Supplementary note: stepwise changes to a nanobody against a YlxR domain-containing protein

The target is a YlxR domain-containing protein from Micrococcales, and the sequence used may be one domain of it: MDGTDRTGPRARASHAEASTRHTSSKMEPVRTCVGCRVSDSRSALLRVVVGGPGALVPDLRRCLPGRGAWLHPTGDCFDLAVRRRAFGRALRVSVPLDTAAVAEWIATHEQTTNQPSPGNRP

The starting nanobody is: QVQLVESGGGLVQPGGSLRLSCAASGIIFSDYNVGWYRQAPGKQRELVARSYTTGLAIYADSVKGRFTISRDNDKSTVYLQMNSLKPEDTAVYYCNIARLGGRGTYIFESWGQGTQVTVSS

Backbone model:
């Protein structure tokens, strides 16, 4: 159990069964976004780690040591994770984390023009 | 009964500036992510700028450096300052507020009616 705070992507839950499963559940790794709490393929998520004292950093190549947390690389999921203090909980740290590096990465890399609009929602 | 009232649209020459406003009522404004979208005839609605409760702001690549989103919590209002306007900025601009719940569903989302921005010589 990891806090079931997941949102909108039910609206974005087009990923809920994004990977096609065959006979092996390990064919494509699945991780849970710490912001919205929805599971997705590892390839759809950004790994973040503690990169120094009190600093949260994106781990684009999934090669940095230490415990990682996984996040949809969107402002919505980032906002939710910060508001609920999910990074500290997932990474097992009690110190405040500076999230600026992750925020800046998302601000420059989120593909907002190709994301379906939630405008057809009830 | 959330209401979003947009204003500030109009006709402007290329290179000009406009400031859009969206006044919200019926909510605790500081709890919401707020943003501006636009839709030109024959095109998909696209995000222009979004301001998150954490202080994060994001912008479409086509407007970075020219547009600035800001908010005034005392007036429950979000603004879009649009500088160096180009004909391709012509569109209906929509205000959006939203709050994403922790279970992957929107707790709330609302849209304004839109305000027309036309950039033409």
């Amino acid at each position: 159990m990891d806090g079931t705070d997941r949102t909108g992507p039910r609206a974005r839950a087009s990923h809920a069964e994004a990977s096609t499963r065959h006979t092996s559940s390990k064919m494509e790794p699945v991780r849970t976004c710490v912001g919205c709490r929805v599971s997705d393929s590892r390839s759809a998520l950004l790994r973040v780690v503690v990169g120094g004292p009190g600093a949260l950093v994106p781990d684009l190549r999934r090669c940095l040591p230490g415990r990682g947390a996984w996040l949809h690389p969107t402002g919505d999921c980032f906002d939710l994770a910060v508001r609920r203090r999910a990074f500290g909980r997932a990474l097992r740290v009690s110190v405040p984390l500076d999230t600026a590096a992750v925020a800046e990465w998302i601000a420059t890399h989120e593909q907002t023009t190709n994301q379906p609009s939630p405008g057809n929602r009830p | 009964q959330v209401q979003l009232v947009e204003s500030g649209g109009g006709l402007v020459q290329p290179g000009g500036s406009l400031r859009l406003s969206c006044a919200a009522s019926g909510i605790i404004f500081s709890d919401y992510n707020v943003g501006w979208y636009r839709q030109a005839p024959g095109k998909q609605r696209e995000l222009v700028a979004r301001s998150y409760t954490t202080g994060l702001a994001i912008y479409a690549d086509s407007v970075k450096g020219r547009f600035t989103i800001s908010r005034d919590n005392d007036k429950s209002t979000v603004y879009l300052q649009m500088n160096s306007l180009k004909p391709e900025d012509t569109a209906v601009y929509y205000c959006n507020i939203a709050r994403l719940g922790g279970r992957g569903t929107y707790i709330f989302e609302s849209w304004g009616q839109g305000t027309q921005v036309t950039v033409s010589s």

All structures and binding effects described here are computed from structure-based models; none has been measured.

The first step makes the changes Thr53His/Ile58Arg, both in CDR2, numbering residues sequentially along the chain. The model rates the pair less likely to bind than the starting design, which remains the working design. Thr53 hydrogen-bonds to target Asp79 through both backbone and side chain, and Ile58 lies against target Ala107. With both replaced, no reliable placement emerges. One likely factor is that arginine puts a charge where a greasy side chain met a small nonpolar one.

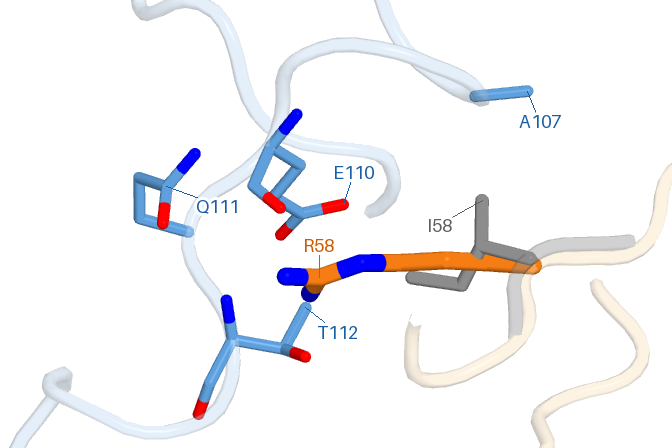
Ile58Arg near target Ala107, Glu110, Gln111 and Thr112, with the old side chain gray, the new one orange and the target's residues blue; the variant is laid onto the earlier pose. The close-ups each come from a single predicted structure, whose polar contacts are dashed; the text counts only contacts that most of the models share.

The second step changes CDR3 with Leu100Asn/Tyr106Leu. The complex is predicted to be destabilized, and the working design is kept. Leu100 covers target Asp76 and Leu80, while Tyr106 rests on target Pro118; the model cannot place the double variant with confidence. Asparagine is polar and probably a poorer partner for Leu80, but the two changes are not separated here.

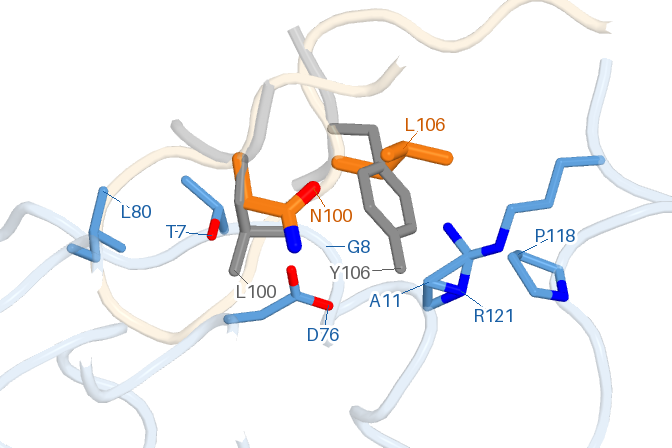
Leu100Asn and Tyr106Leu, laid onto the earlier pose, near target Asp76, Leu80 and Pro118.

The third step is a single change in CDR2, Tyr52Phe. By the model it is less likely to bind, so tyrosine stays. Tyr52 sits against target Gly75, Asp76 and Asp79, and the phenylalanine version has no dependable pose. Since the ring is retained and only the hydroxyl goes, the loss of polarity beside two acidic residues may be what matters.

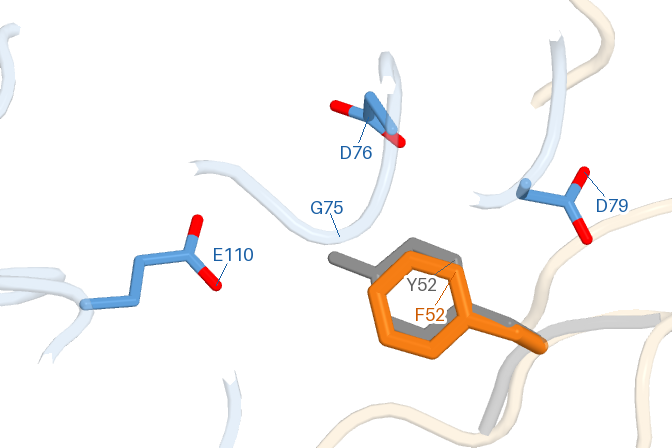
Tyr52Phe, laid onto the earlier pose, near target Gly75, Asp76, Asp79 and Glu110.

The fourth step makes Gly104Ser/Thr105Ser in CDR3. This pair is predicted to destabilize the complex and is not carried forward. Gly104 only grazes target Cys36, and Thr105 has no lasting contact with the target. The variant's placement is uncertain, and contacts this sparse do not explain the result.

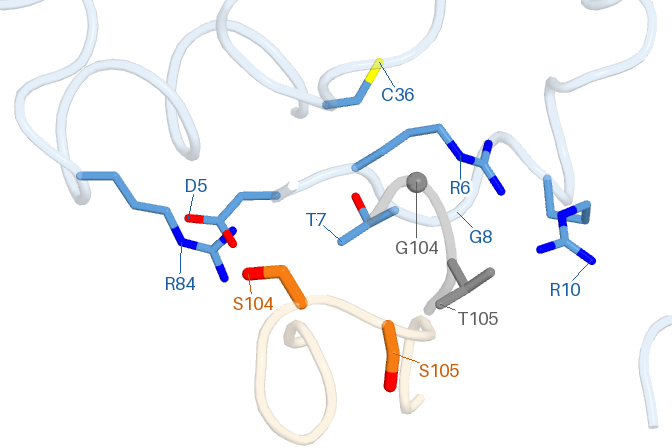
Gly104Ser and Thr105Ser, laid onto the earlier pose, near target Cys36 and Arg84.

The fifth step makes Leu100Val/Gly101Leu, again in CDR3. The model finds binding less likely, and the working design does not change. Leu100 covers target Asp76 and Leu80, and Gly101 lightly touches Leu80; afterwards neither residue can be located with confidence. Valine is shorter than leucine and may reach Leu80 less well, though the added bulk at 101 could equally be responsible.

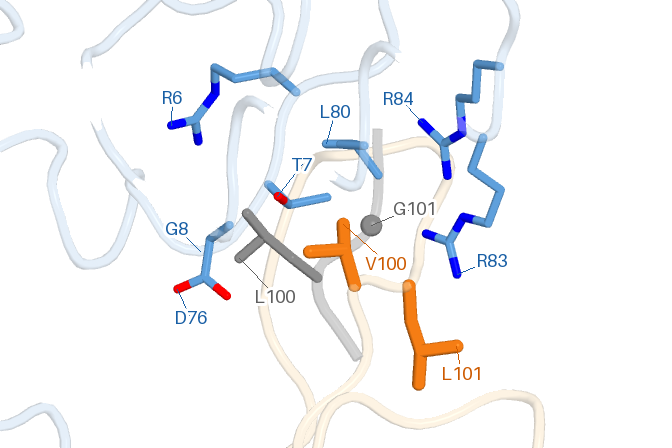
Leu100Val and Gly101Leu, laid onto the earlier pose, near target Asp76, Leu80, Arg83 and Arg84.

The sixth step makes Arg103Tyr/Tyr106Glu in CDR3. It is predicted to weaken the complex, and both original residues are retained. Arg103 makes only slight contact with target Cys36, whereas Tyr106 lies on Pro118. The model gives no trustworthy interface for the pair. Glutamate replaces an aromatic ring with a negative charge, which plausibly suits a proline less, but the share of each change is unknown.

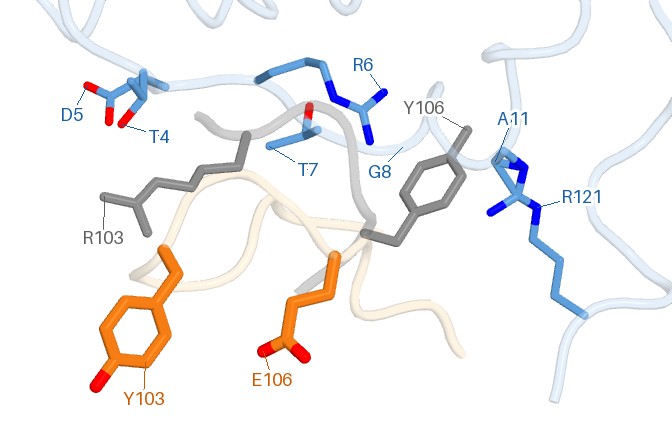
Arg103Tyr and Tyr106Glu, laid onto the earlier pose, near target Thr4, Asp5, Arg6 and Arg121.

The seventh step makes Gly102Pro/Arg103Pro, two neighbors in CDR3. Binding is again less likely by the model, leaving the working design as it was. Gly102 skims target Cys36, Arg37 and Arg84, and Arg103 skims Cys36; the variant has no well-defined placement. Two consecutive prolines stiffen a backbone, which may keep this loop from adopting a suitable shape.

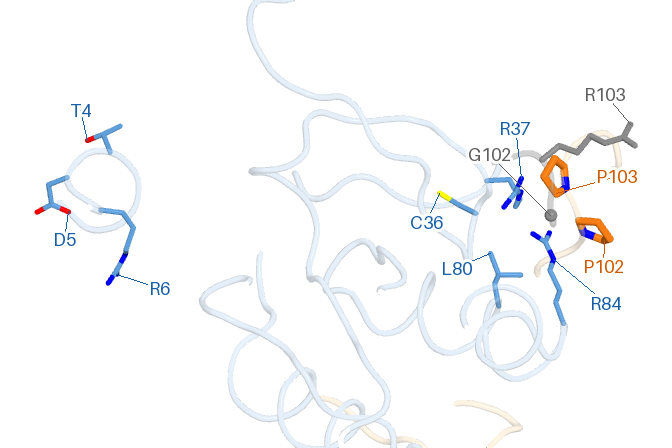
Gly102Pro and Arg103Pro near target Cys36, Arg37, Leu80 and Arg84.

The eighth step changes position 102 alone, Gly102Val. It is predicted to stabilize the complex and becomes the working design. Where glycine has only slight contact, valine lies against target Arg37, on a strand, and Arg84, on a helix. The whole pose also shifts: Asn33 now hydrogen-bonds to Asp76, Ile58 meets Glu110, and Arg103 forms a backbone-to-backbone hydrogen bond with Cys36. The added nonpolar side chain probably helps by filling space that glycine leaves open.

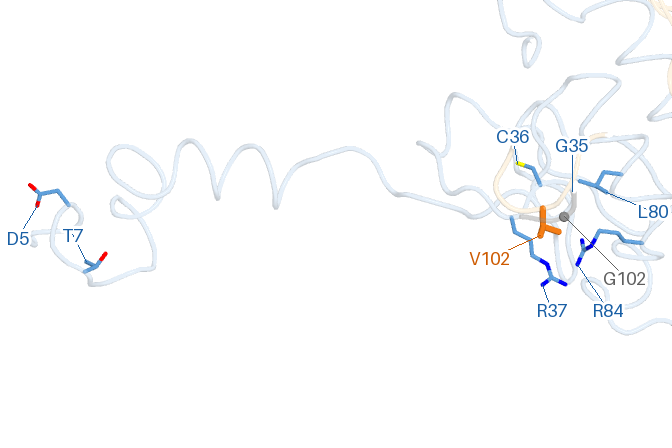
Gly102Val near target Cys36, Arg37, Leu80 and Arg84.

The ninth step adds Ile58Leu in CDR2 and Leu100Phe in CDR3. The model rates this pair far more likely to bind, and both changes are carried forward. Leu58 keeps the contact with target Glu110 and adds Thr112. Phe100 keeps Asp76, Cys77 and Leu80 and adds Cys36, while Thr54 gains a hydrogen bond to Asp79. The larger aromatic side chain at 100 likely covers more of this mostly nonpolar patch, although the step does not divide the gain between the two positions.

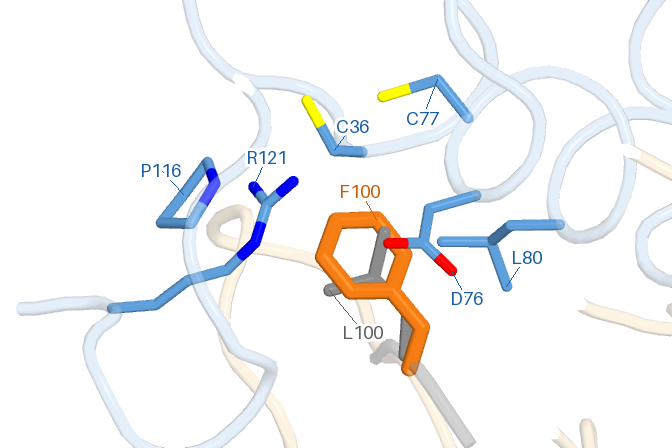
Leu100Phe near target Cys36, Asp76, Cys77 and Leu80.

The tenth step makes the single change Asn33Ser in CDR1. The predicted destabilization is large, and asparagine is retained. In the working design Asn33 touches target Asp76 and Asp79 only lightly, yet with serine the pose is no longer reliable. Serine is also polar but shorter, so reach may be the issue; such light contacts do not fully account for so large an effect.

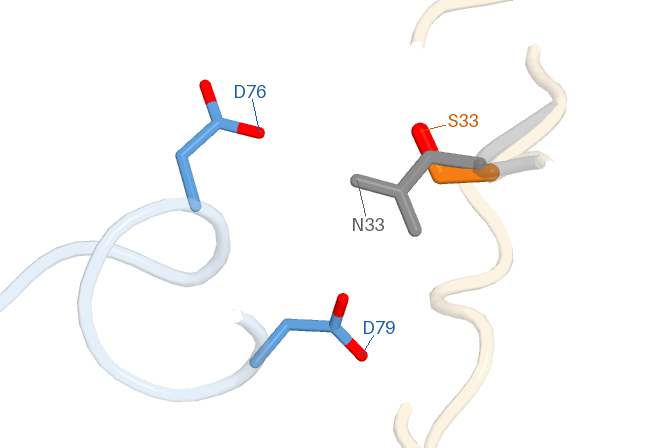
Asn33Ser, laid onto the earlier pose, near target Asp76 and Asp79.

The eleventh step makes Leu58Phe in CDR2. It is less likely to bind, by the model, and Leu58 stays. The contacts do not show why: phenylalanine keeps target Glu110 and Thr112 and adds Gln111, and the nanobody's Arg45 and Trp111 newly meet target Pro122. More contact here does not bring a better prediction.

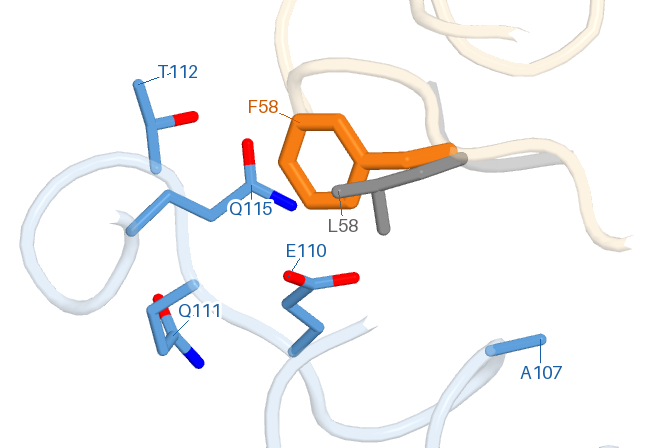
Leu58Phe near target Ala107, Glu110, Gln111 and Thr112.

The twelfth step returns to CDR3 with Tyr106Leu, now on its own. The model predicts a much less stable complex, so the working design keeps its tyrosine. Tyr106 hydrogen-bonds to target Asp76 and lies against both Asp76 and Pro118; with leucine, confidence in the pose is lost. Leucine has neither an aromatic ring nor a polar group to offer an acidic residue, a likely reason for the drop.

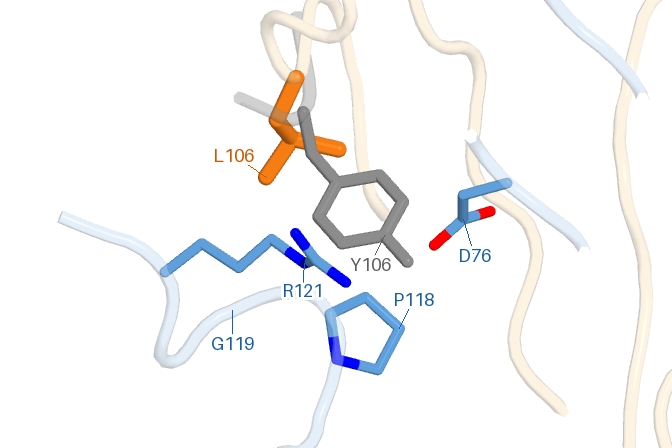
Tyr106Leu, laid onto the earlier pose, near target Asp76, Pro118, Gly119 and Arg121.

The thirteenth step makes Leu58Ala/Phe100Thr, one change in CDR2 and one in CDR3. Binding becomes far less likely by the model, and neither change is kept. Leu58 covers target Glu110 and Thr112, and Phe100 covers Cys36, Asp76, Cys77 and Leu80. Both replacements are smaller, so the loss of nonpolar surface probably contributes, but the individual effects cannot be told apart. No firm pose remains.

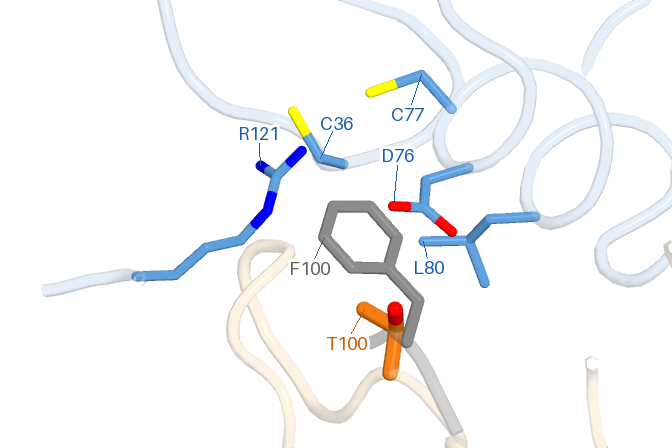
Phe100Thr, laid onto the earlier pose, near target Cys36, Asp76, Cys77 and Leu80.

The fourteenth step makes Leu58Tyr in CDR2 and Asn96Tyr in CDR3. A large destabilization is predicted, and the working design stands. Leu58 has its contacts with target Glu110 and Thr112, while Asn96 just brushes Pro118. The variant cannot be placed confidently. Two bulky rings may be hard to accommodate, though which one matters more is unresolved.

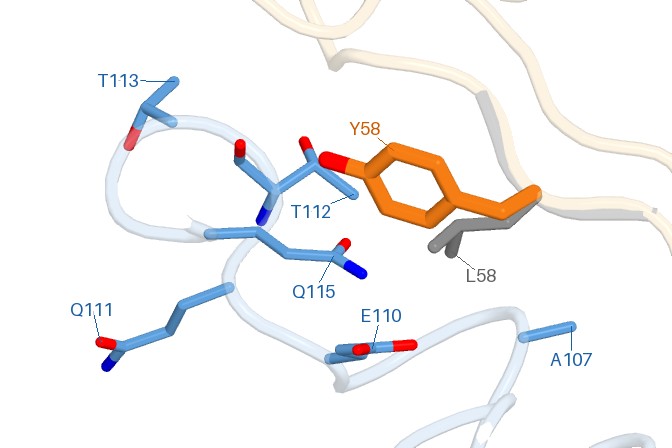
Leu58Tyr, laid onto the earlier pose, near target Ala107, Glu110, Gln111 and Thr112.

The fifteenth step makes Thr54Ala/Ala57Lys in CDR2. The pair is predicted to stabilize the complex and enters the working design. Ala54 gives up the side-chain hydrogen bond to target Asp79 but keeps the backbone one, along with contact to Asp79 and Val82. Lys57, like alanine before it, only grazes Ala107. Elsewhere, Leu56 gains Gly75 and Phe78, while Glu109 loses a hydrogen bond to the backbone of Gly119. The threonine side chain's bond appears dispensable, but the contacts do not say which change brings the gain.

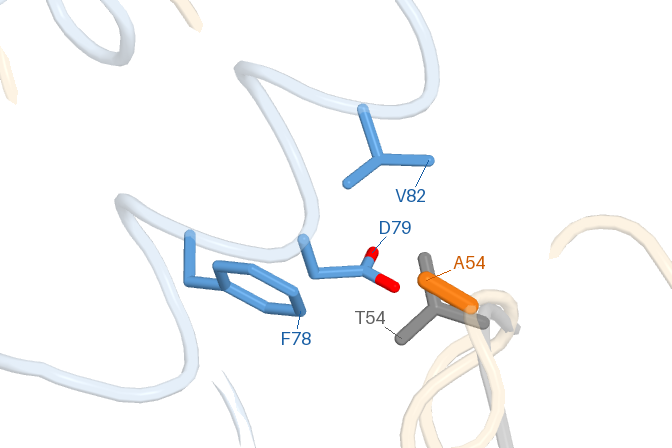
Thr54Ala near target Phe78, Asp79 and Val82.

The sixteenth step tests Phe100Val alone in CDR3. By the model, this variant is far less likely to bind, and phenylalanine remains. Valine holds on to target Leu80 but loses Cys36, Asp76 and Cys77. The backbone bond between Arg103 and Cys36 disappears too, as does Tyr106's packing on Asp76. The smaller, non-aromatic side chain probably covers too little of the patch.

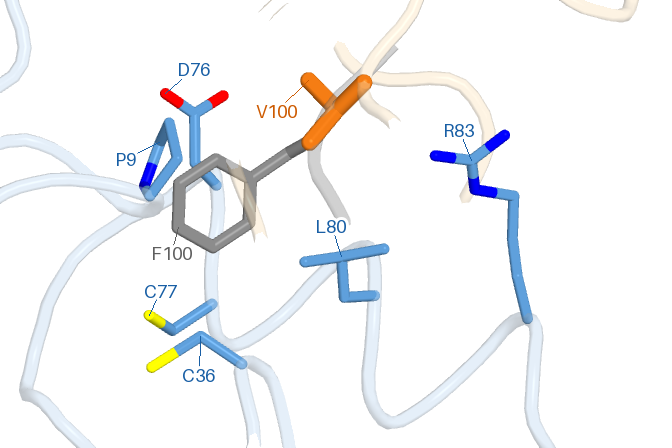
Phe100Val near target Cys36, Asp76, Cys77 and Leu80.

The seventeenth step makes Leu56Tyr in CDR2 and Arg103Met in CDR3. The complex is predicted to be strongly destabilized, and the working design is unchanged. Leu56 touches target Gly75, Phe78, Ala103 and Ala107; tyrosine keeps only Phe78 and Ala103, and Ala54 no longer packs against Asp79. Met103 preserves the backbone bond to Cys36. The bulkier tyrosine may fit less well among these small residues, but a contribution from position 103 cannot be excluded.

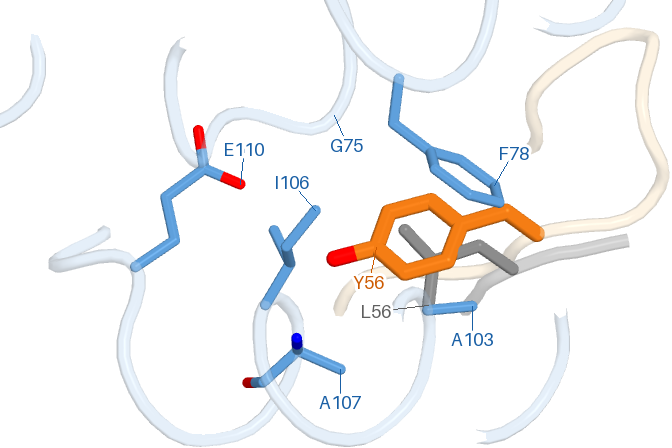
Leu56Tyr near target Gly75, Phe78, Ala103 and Ala107.

The best design overall is the one from the fifteenth step, which carries Thr54Ala, Ala57Lys, Ile58Leu, Leu100Phe and Gly102Val and is predicted to bind far better than the starting nanobody: QVQLVESGGGLVQPGGSLRLSCAASGIIFSDYNVGWYRQAPGKQRELVARSYTAGLKLYADSVKGRFTISRDNDKSTVYLQMNSLKPEDTAVYYCNIARFGVRGTYIFESWGQGTQVTVSS

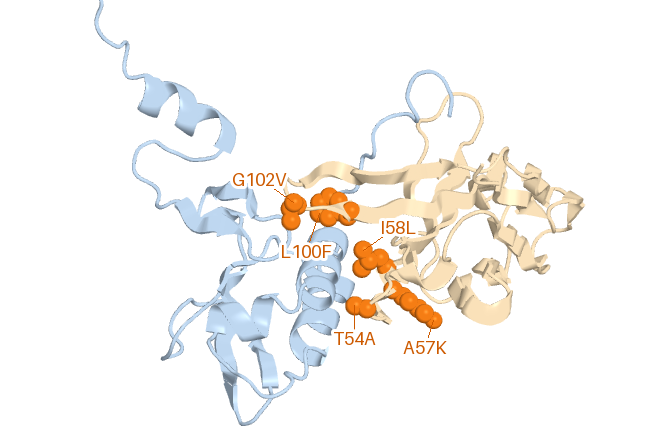
The whole final complex, with the target pale blue, the nanobody pale orange and the side chains that differ from the start shown as orange spheres.

Taken together, the predictions favor a binder that covers the target's Cys36, Asp76, Cys77 and Leu80 with a large aromatic side chain at position 100; valine alone there is much worse. Position 102 favors a modest nonpolar side chain against Arg37 and Arg84, and the paired prolines at 102 and 103 are best avoided. Tyrosine is favored at 106, where it meets Asp76, and at 52, beside Gly75, Asp76 and Asp79; single changes at both positions lower the prediction. Asn33 is also worth keeping, even though its contacts are slight.

In CDR2, leucine is preferred to phenylalanine at 58, and the arginine, alanine and tyrosine variants also fare worse, though each was tested with a second change. Leu56 suits the small and nonpolar residues around Ala103 and Ala107, with tyrosine doubtful for the same reason. The backbone bonds from 53 and 54 to Asp79 persist in the final model, and alanine is tolerated at 54. Arg50 forms a modelled salt bridge with Asp76 but was never varied, so its importance is only inferred.